How does a small protein hold on to a surface where exposed leucines and tryptophans lie beside clusters of charge? Nonpolar side chains need a close-fitting cover, while charged ones need either water or a suitable partner. That is the problem posed by this largely helical site on a cystatin domain-containing protein, and our binder is a 94-residue minibinder that meets it with two helices. Every structure and outcome here is computed, so the verdicts reflect predicted interface quality and no measured affinity.

The target sequence is: MLHLLFRWALPWAMLLLLLGSQLLVTHSWISQEEKDSYEQRDIELHFPATVEYALHIFNLQSKDSMAYRLVHILNSWKEQVEDILTFSMEIKLRRTECEKFDDDIDNCPFQESAEMNNTITCFFTISTEPWRTKFVLRNKTCLEVFL

The binder starts as: NGEEEEKKIEKFKAKILIKLVKSMIEVFEEHKARAEKMLKKTEEKLKNSSSSSERKELKERIKKLEQLIGTLTTAIDMGKAQLKELKEYRASNN

Each candidate carries substitutions in the parent sequence, meaning the best binder design up to that point.

What happens with Q82K, which puts a charge on the binder's second helix? The candidate ranks about level with the parent sequence, which stays as it is. Q82 rests against target W8 and hydrogen-bonds to target W12, whereas lysine keeps only the W8 contact. That hydrogen bond appears dispensable, or its loss is offset elsewhere.

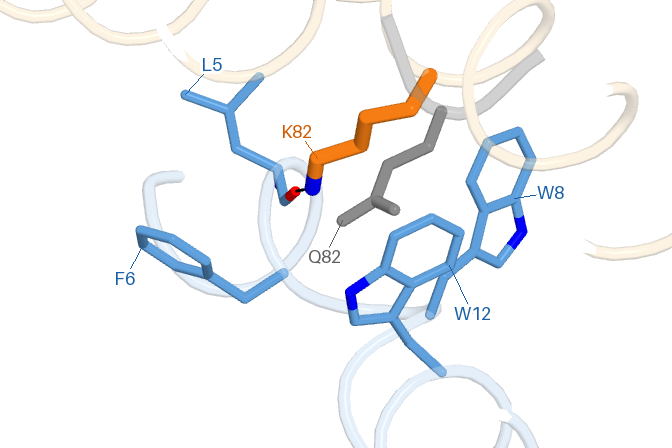
Q82K is shown with target L5, F6, W8 and W12, with the old side chain in gray, the new one in orange and target residues in blue. The close-ups each come from a single predicted structure, whose polar contacts are dashed; a bond that most other predictions lack is treated as absent in the text.

Does an aromatic ring on the same helix, L72F, make a difference? Predicted affinity is essentially unchanged. Leucine and phenylalanine both lie against target L19, so the larger side chain finds no additional partner, and L72 stays.

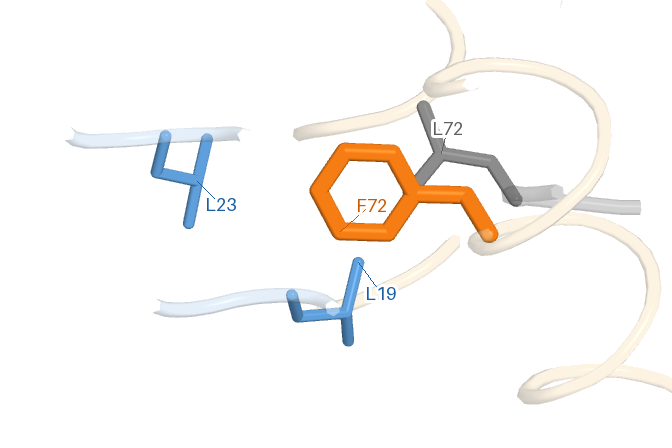
L72F is shown beside target L19 and L23.

What about M24L, which trades a flexible side chain on the first helix for a branched one? The score hardly moves, and the substitution is not kept. M24 touches target W12, while leucine has no steady contact, and binder S23 and V27 lose their hold on target L45. The contacts do not explain why these losses cost so little.

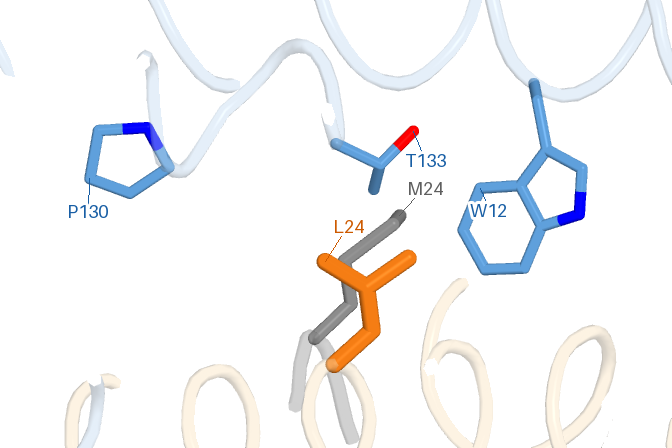
M24L is shown with target W12, P130 and T133.

Suppose a nearby charge is removed as well, in M24L+E26Q? This candidate also ties with the parent sequence and is set aside. Here leucine does reach target W12, and binder position 26 only grazes target L45 as either acid or amide. Compared with M24L alone, E26Q seems to add little.

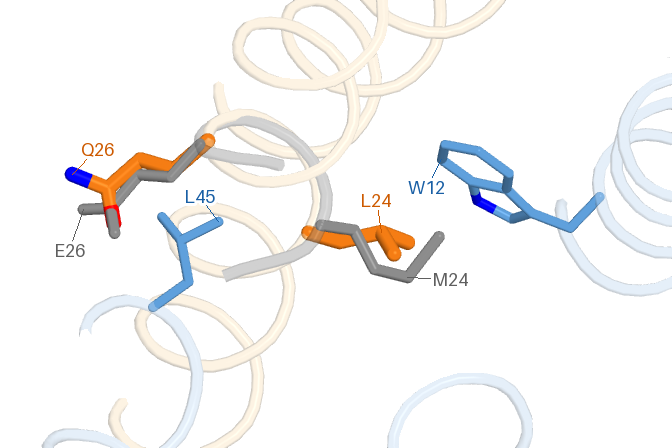
M24L+E26Q is shown with target W12 and L45.

How does L17N+E26Q fare, with two amides placed on the first helix? It is a better predicted binder and becomes the parent sequence. L17 lies against target L5 and T133, whereas asparagine meets target M1, and Q26 has no steady partner. Elsewhere, binder I9 gains target F101, binder H31 gains target W131, and binder K15 hydrogen-bonds to the backbone of target D103. The helix may be settling differently. E26Q's earlier neutrality points toward L17N, but no candidate tests L17N alone.

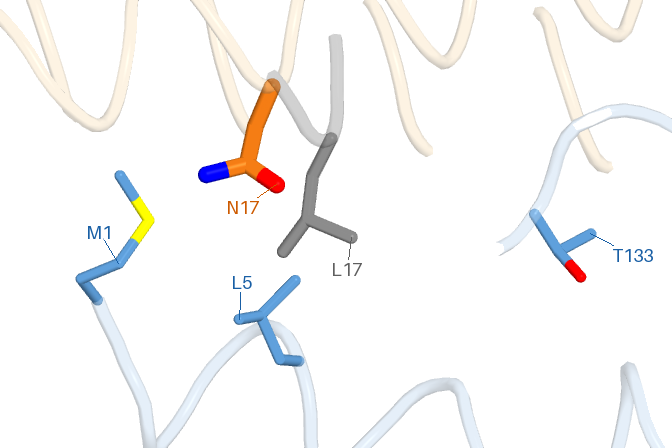
L17N is shown with target M1, L5 and T133.

With N17 and Q26 in place, what does M24L do? Predicted affinity falls. In this parent sequence M24 touches target W12 and T133. Leucine keeps T133 but exchanges W12 for target W131, and binder N17 leaves target M1. Unbranched methionine may fit this arrangement better, and a substitution that is neutral in one background need not be so in another.

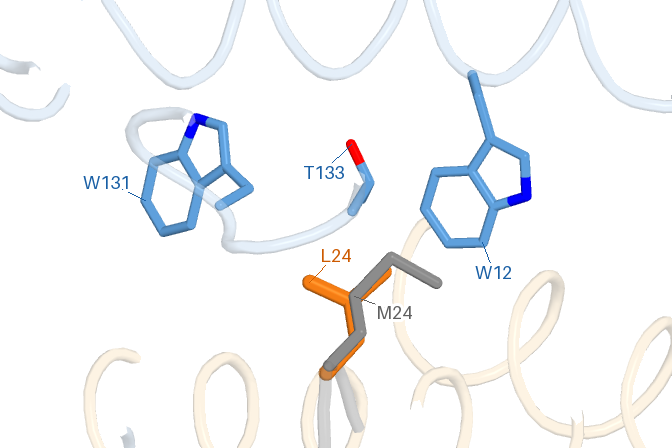
M24L is shown among target W12, W131 and T133.

What follows from reversing a charge on the first helix with E30R? The candidate is inferior by the score. E30 forms a salt bridge with target R41 and touches target L45. Arginine finds target Y38 and a salt bridge with target D42, but it also brings its positive charge close to R41. Replacing attraction with repulsion probably outweighs the new contacts.

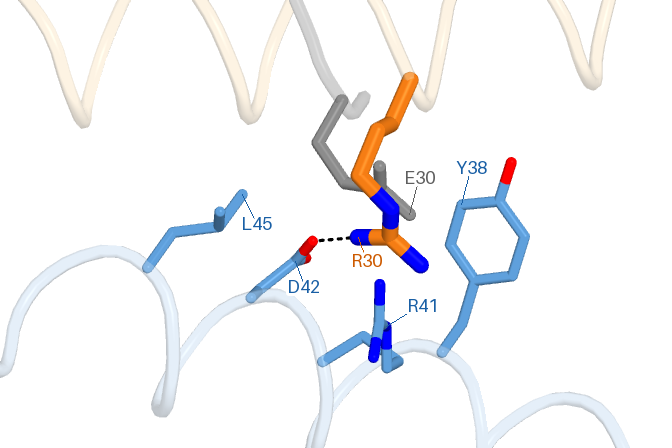
E30R is shown with target Y38, R41, D42 and L45.

And if both helices change, as in M24L+G79A? The pair underperforms in silico. Leucine retains methionine's contacts with target W12 and T133, while alanine's methyl group presses on W12, which glycine only brushes. Since M24L already ranks worse alone, we can say only that the added contact does not rescue it.

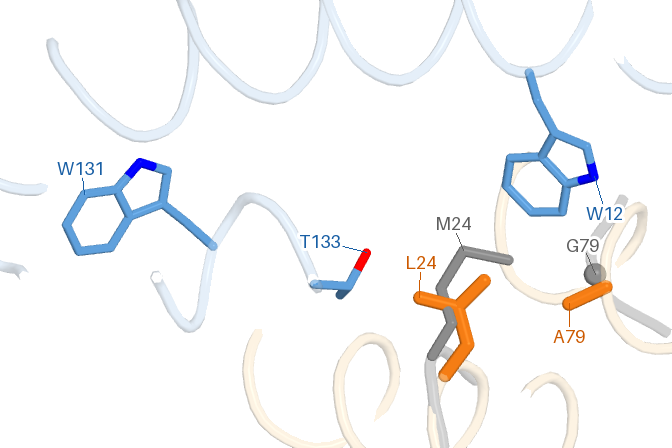
M24L+G79A is shown with target W12, W131 and T133.

Where does M24L+K64I land, with a lysine on the second helix turned nonpolar? It ranks worse than the parent sequence. Binder position 24 still touches target W12 and T133, and isoleucine lies on target W29 as lysine does. However, binder N17 loses target M1, and binder H31 loses target W131. M24L could account for the decline, leaving the effect of K64I uncertain.

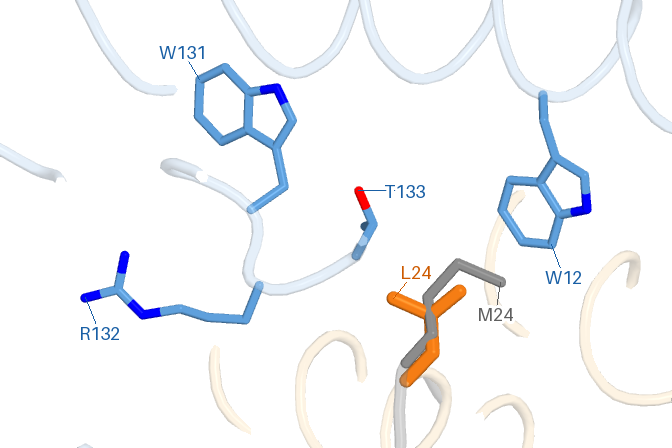
M24L is shown with target W12, W131, R132 and T133.

What if two charges leave the first helix together, in E30L+R34S? The result is a poorer predicted binder. Leucine still touches target R41 and serine touches target Y38, but the salt bridges from binder E30 to target R41 and from binder R34 to target D42 are gone. This patch seems to prefer complementary charges, though the two effects cannot be separated.

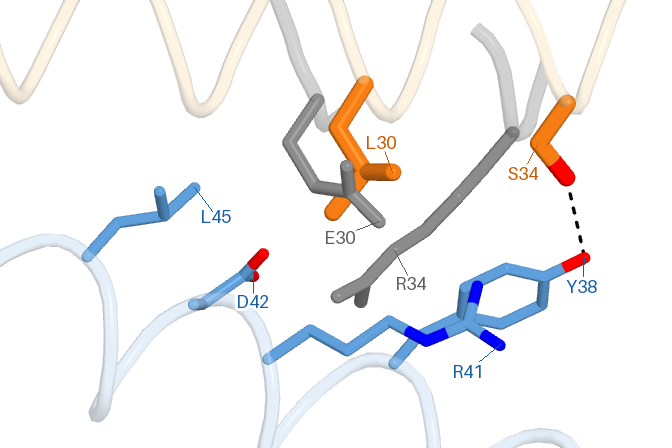
E30L+R34S is shown with target Y38, R41, D42 and L45.

How does the far end of the second helix respond to E85V? Predicted affinity drops. E85 makes a salt bridge with target R7 and a hydrogen bond with target W8. Valine can make neither and scarcely reaches target L4. Nearby, binder Q82 loses W8, and binder Y89 loses its hydrogen bond to the backbone of target M1, suggesting that the glutamate helps position this whole end.

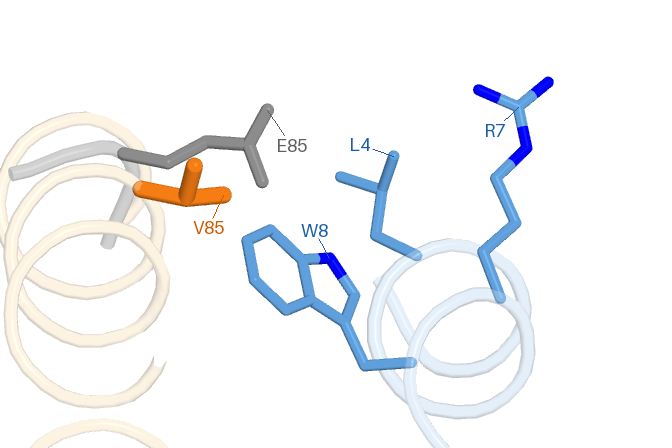
E85V is shown with target L4, R7 and W8.

What does a ring do in place of arginine on the first helix, in R34Y? This candidate ranks worse. Tyrosine preserves the contact with target Y38 but gives up the salt bridge to target D42. Binder H31 picks up a hydrogen bond to D42 while losing target W131. A positive charge beside that aspartate is plausibly worth more than the ring.

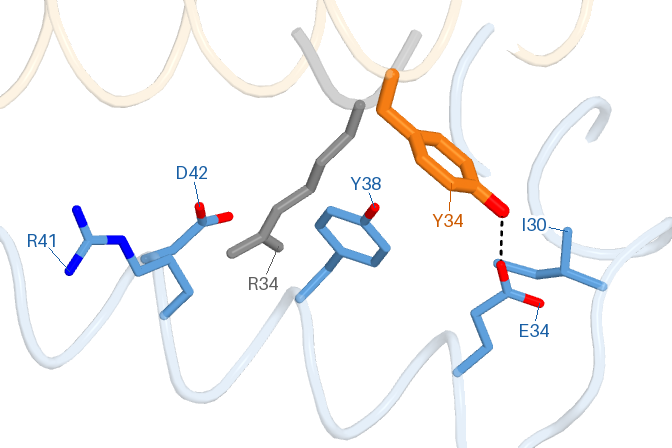
R34Y is shown with target I30, E34, Y38, R41 and D42.

Does it matter which positive residue sits early in the first helix, as in K13R? Predicted affinity rises, and R13 joins N17 and Q26 in the parent sequence. Lysine only skims target M1, whereas arginine lies against target H56, a pairing that may suit its flat guanidinium group. Binder I9 also gains target L60, and binder I16 gains target E52 and Y53. This packing apparently outweighs several losses, including the salt bridge from binder K19 to target D106.

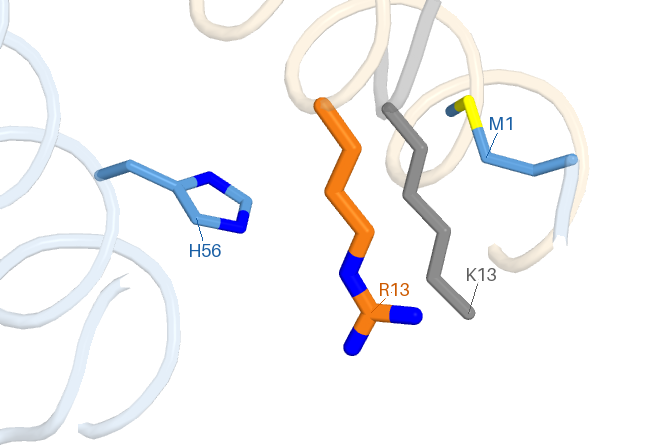
K13R is shown with target M1 and H56.

What comes of Q26Y, midway along the first helix? The candidate is a far poorer predicted binder. Glutamine now rests on target L45, and so does tyrosine, so the local contact does not explain the drop. Farther away, binder I9 and I16 lose the very contacts that arrive with K13R. The bulky ring may shift how the helix sits.

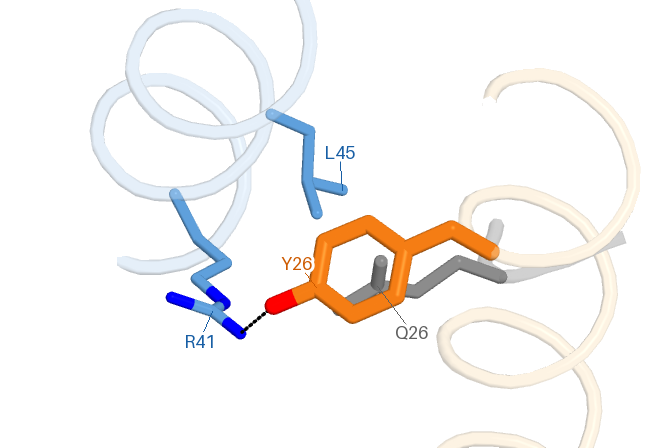
Q26Y is shown beside target R41 and L45.

How about E10D+E85R, which shortens an acid on the first helix and reverses a charge on the second? It underperforms in silico. Binder position 10 gives up only a marginal contact with target M1. R85 still touches target L4 and W8, but lacks glutamate's salt bridge to target R7 and hydrogen bond to W8. The parallel with E85V makes E85R the likelier cause, although it is not isolated here.

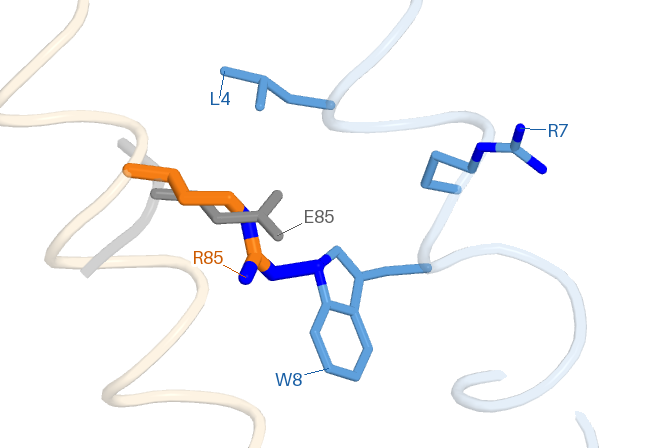
E85R is shown with target L4, R7 and W8.

What happens when position 34 changes shape but keeps its charge, in R34K? The ranking is about the same, and R34 stays. In this parent sequence arginine touches target Y38 without a salt bridge to target D42, and lysine does likewise. Taken with R34Y, this suggests that a long, positive side chain suffices even without a fixed ion pair.

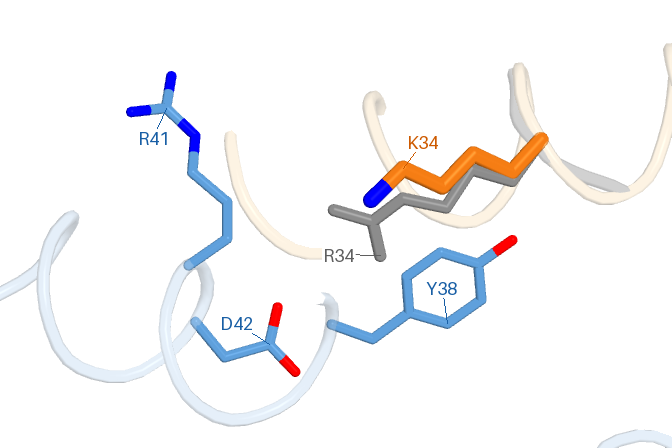
R34K is shown with target Y38, R41 and D42.

What is the effect of G79V, which adds a branched side chain to the second helix? Predicted affinity falls sharply. Valine makes contact with target W12, which glycine hardly reaches, but on the other helix binder S23 and M24 both lose target H46, including the serine's hydrogen bond. Valine may act as a wedge where there is little room, disturbing more than it adds.

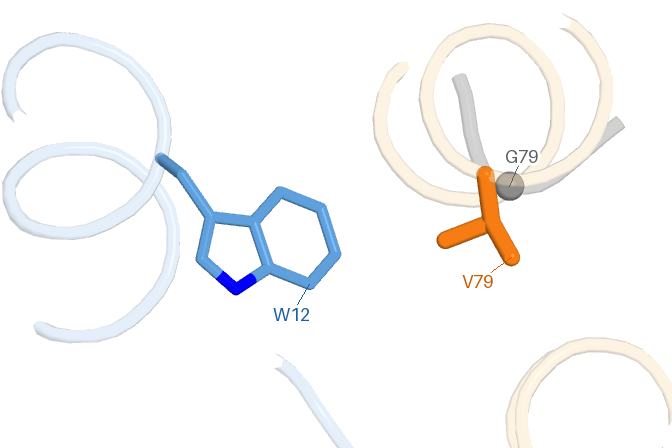
G79V is shown beside target W12.

And what of R34Y+A81G, with one substitution on each helix? The pair is inferior by the score. Tyrosine keeps target Y38 and adds both a contact with target I30 and a hydrogen bond to target E34. Glycine largely gives up alanine's contact with target W8 and generally makes helices less stable. Either substitution could contribute, since R34Y alone ranks worse in an earlier parent sequence.

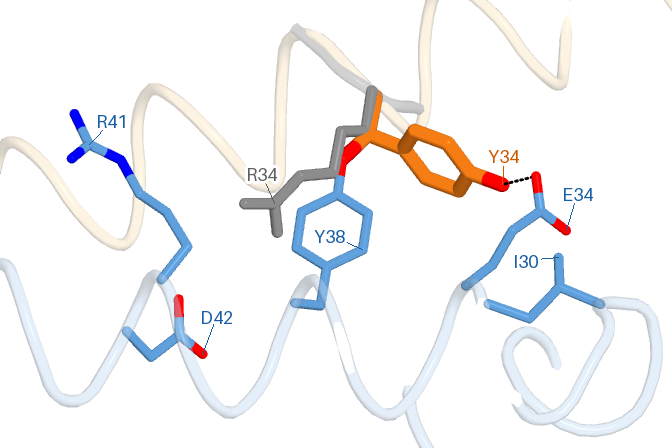
R34Y is shown among target I30, E34, Y38, R41 and D42.

The best design overall carries K13R+L17N+E26Q. It ranks far better than the starting design, and its interface is predicted with confidence.

Its sequence is: NGEEEEKKIEKFRAKINIKLVKSMIQVFEEHKARAEKMLKKTEEKLKNSSSSSERKELKERIKKLEQLIGTLTTAIDMGKAQLKELKEYRASNN

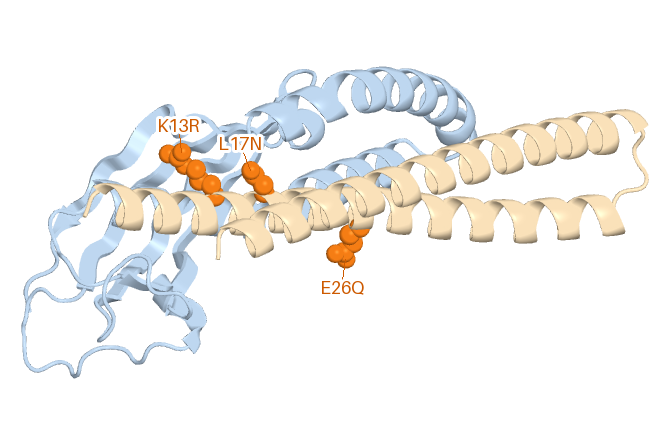
The whole final complex is shown with the target in pale blue, the binder in pale orange and the side chains of K13R+L17N+E26Q as orange spheres.

So what does this target want from a binder? The predictions favor a long nonpolar face bordered by matched charges. On the first helix, binder I9 and F12 cover target F101, binder I16 and L20 meet target F135, and binder M24 and F28 lie against target W12. On the second, binder L68, T71, L72 and M78 follow the target's leucine-rich stretch from L15 to L23. Most of these positions go unvaried, so their roles rest on the modelled structure alone.

Among the varied binder positions, the predictions favor arginine at 13 against target H56, asparagine at 17 together with glutamine at 26, and flexible methionine at 24. They favor glutamates at 30 and 85, facing target R41 and R7 respectively, and either arginine or lysine at 34. Phenylalanine at 72 and lysine at 82 are tolerated in the starting design. The predictions argue against removing or reversing those two acids, and most strongly against tyrosine at 26 or valine at 79, where added bulk touches the target but appears to unsettle contacts elsewhere.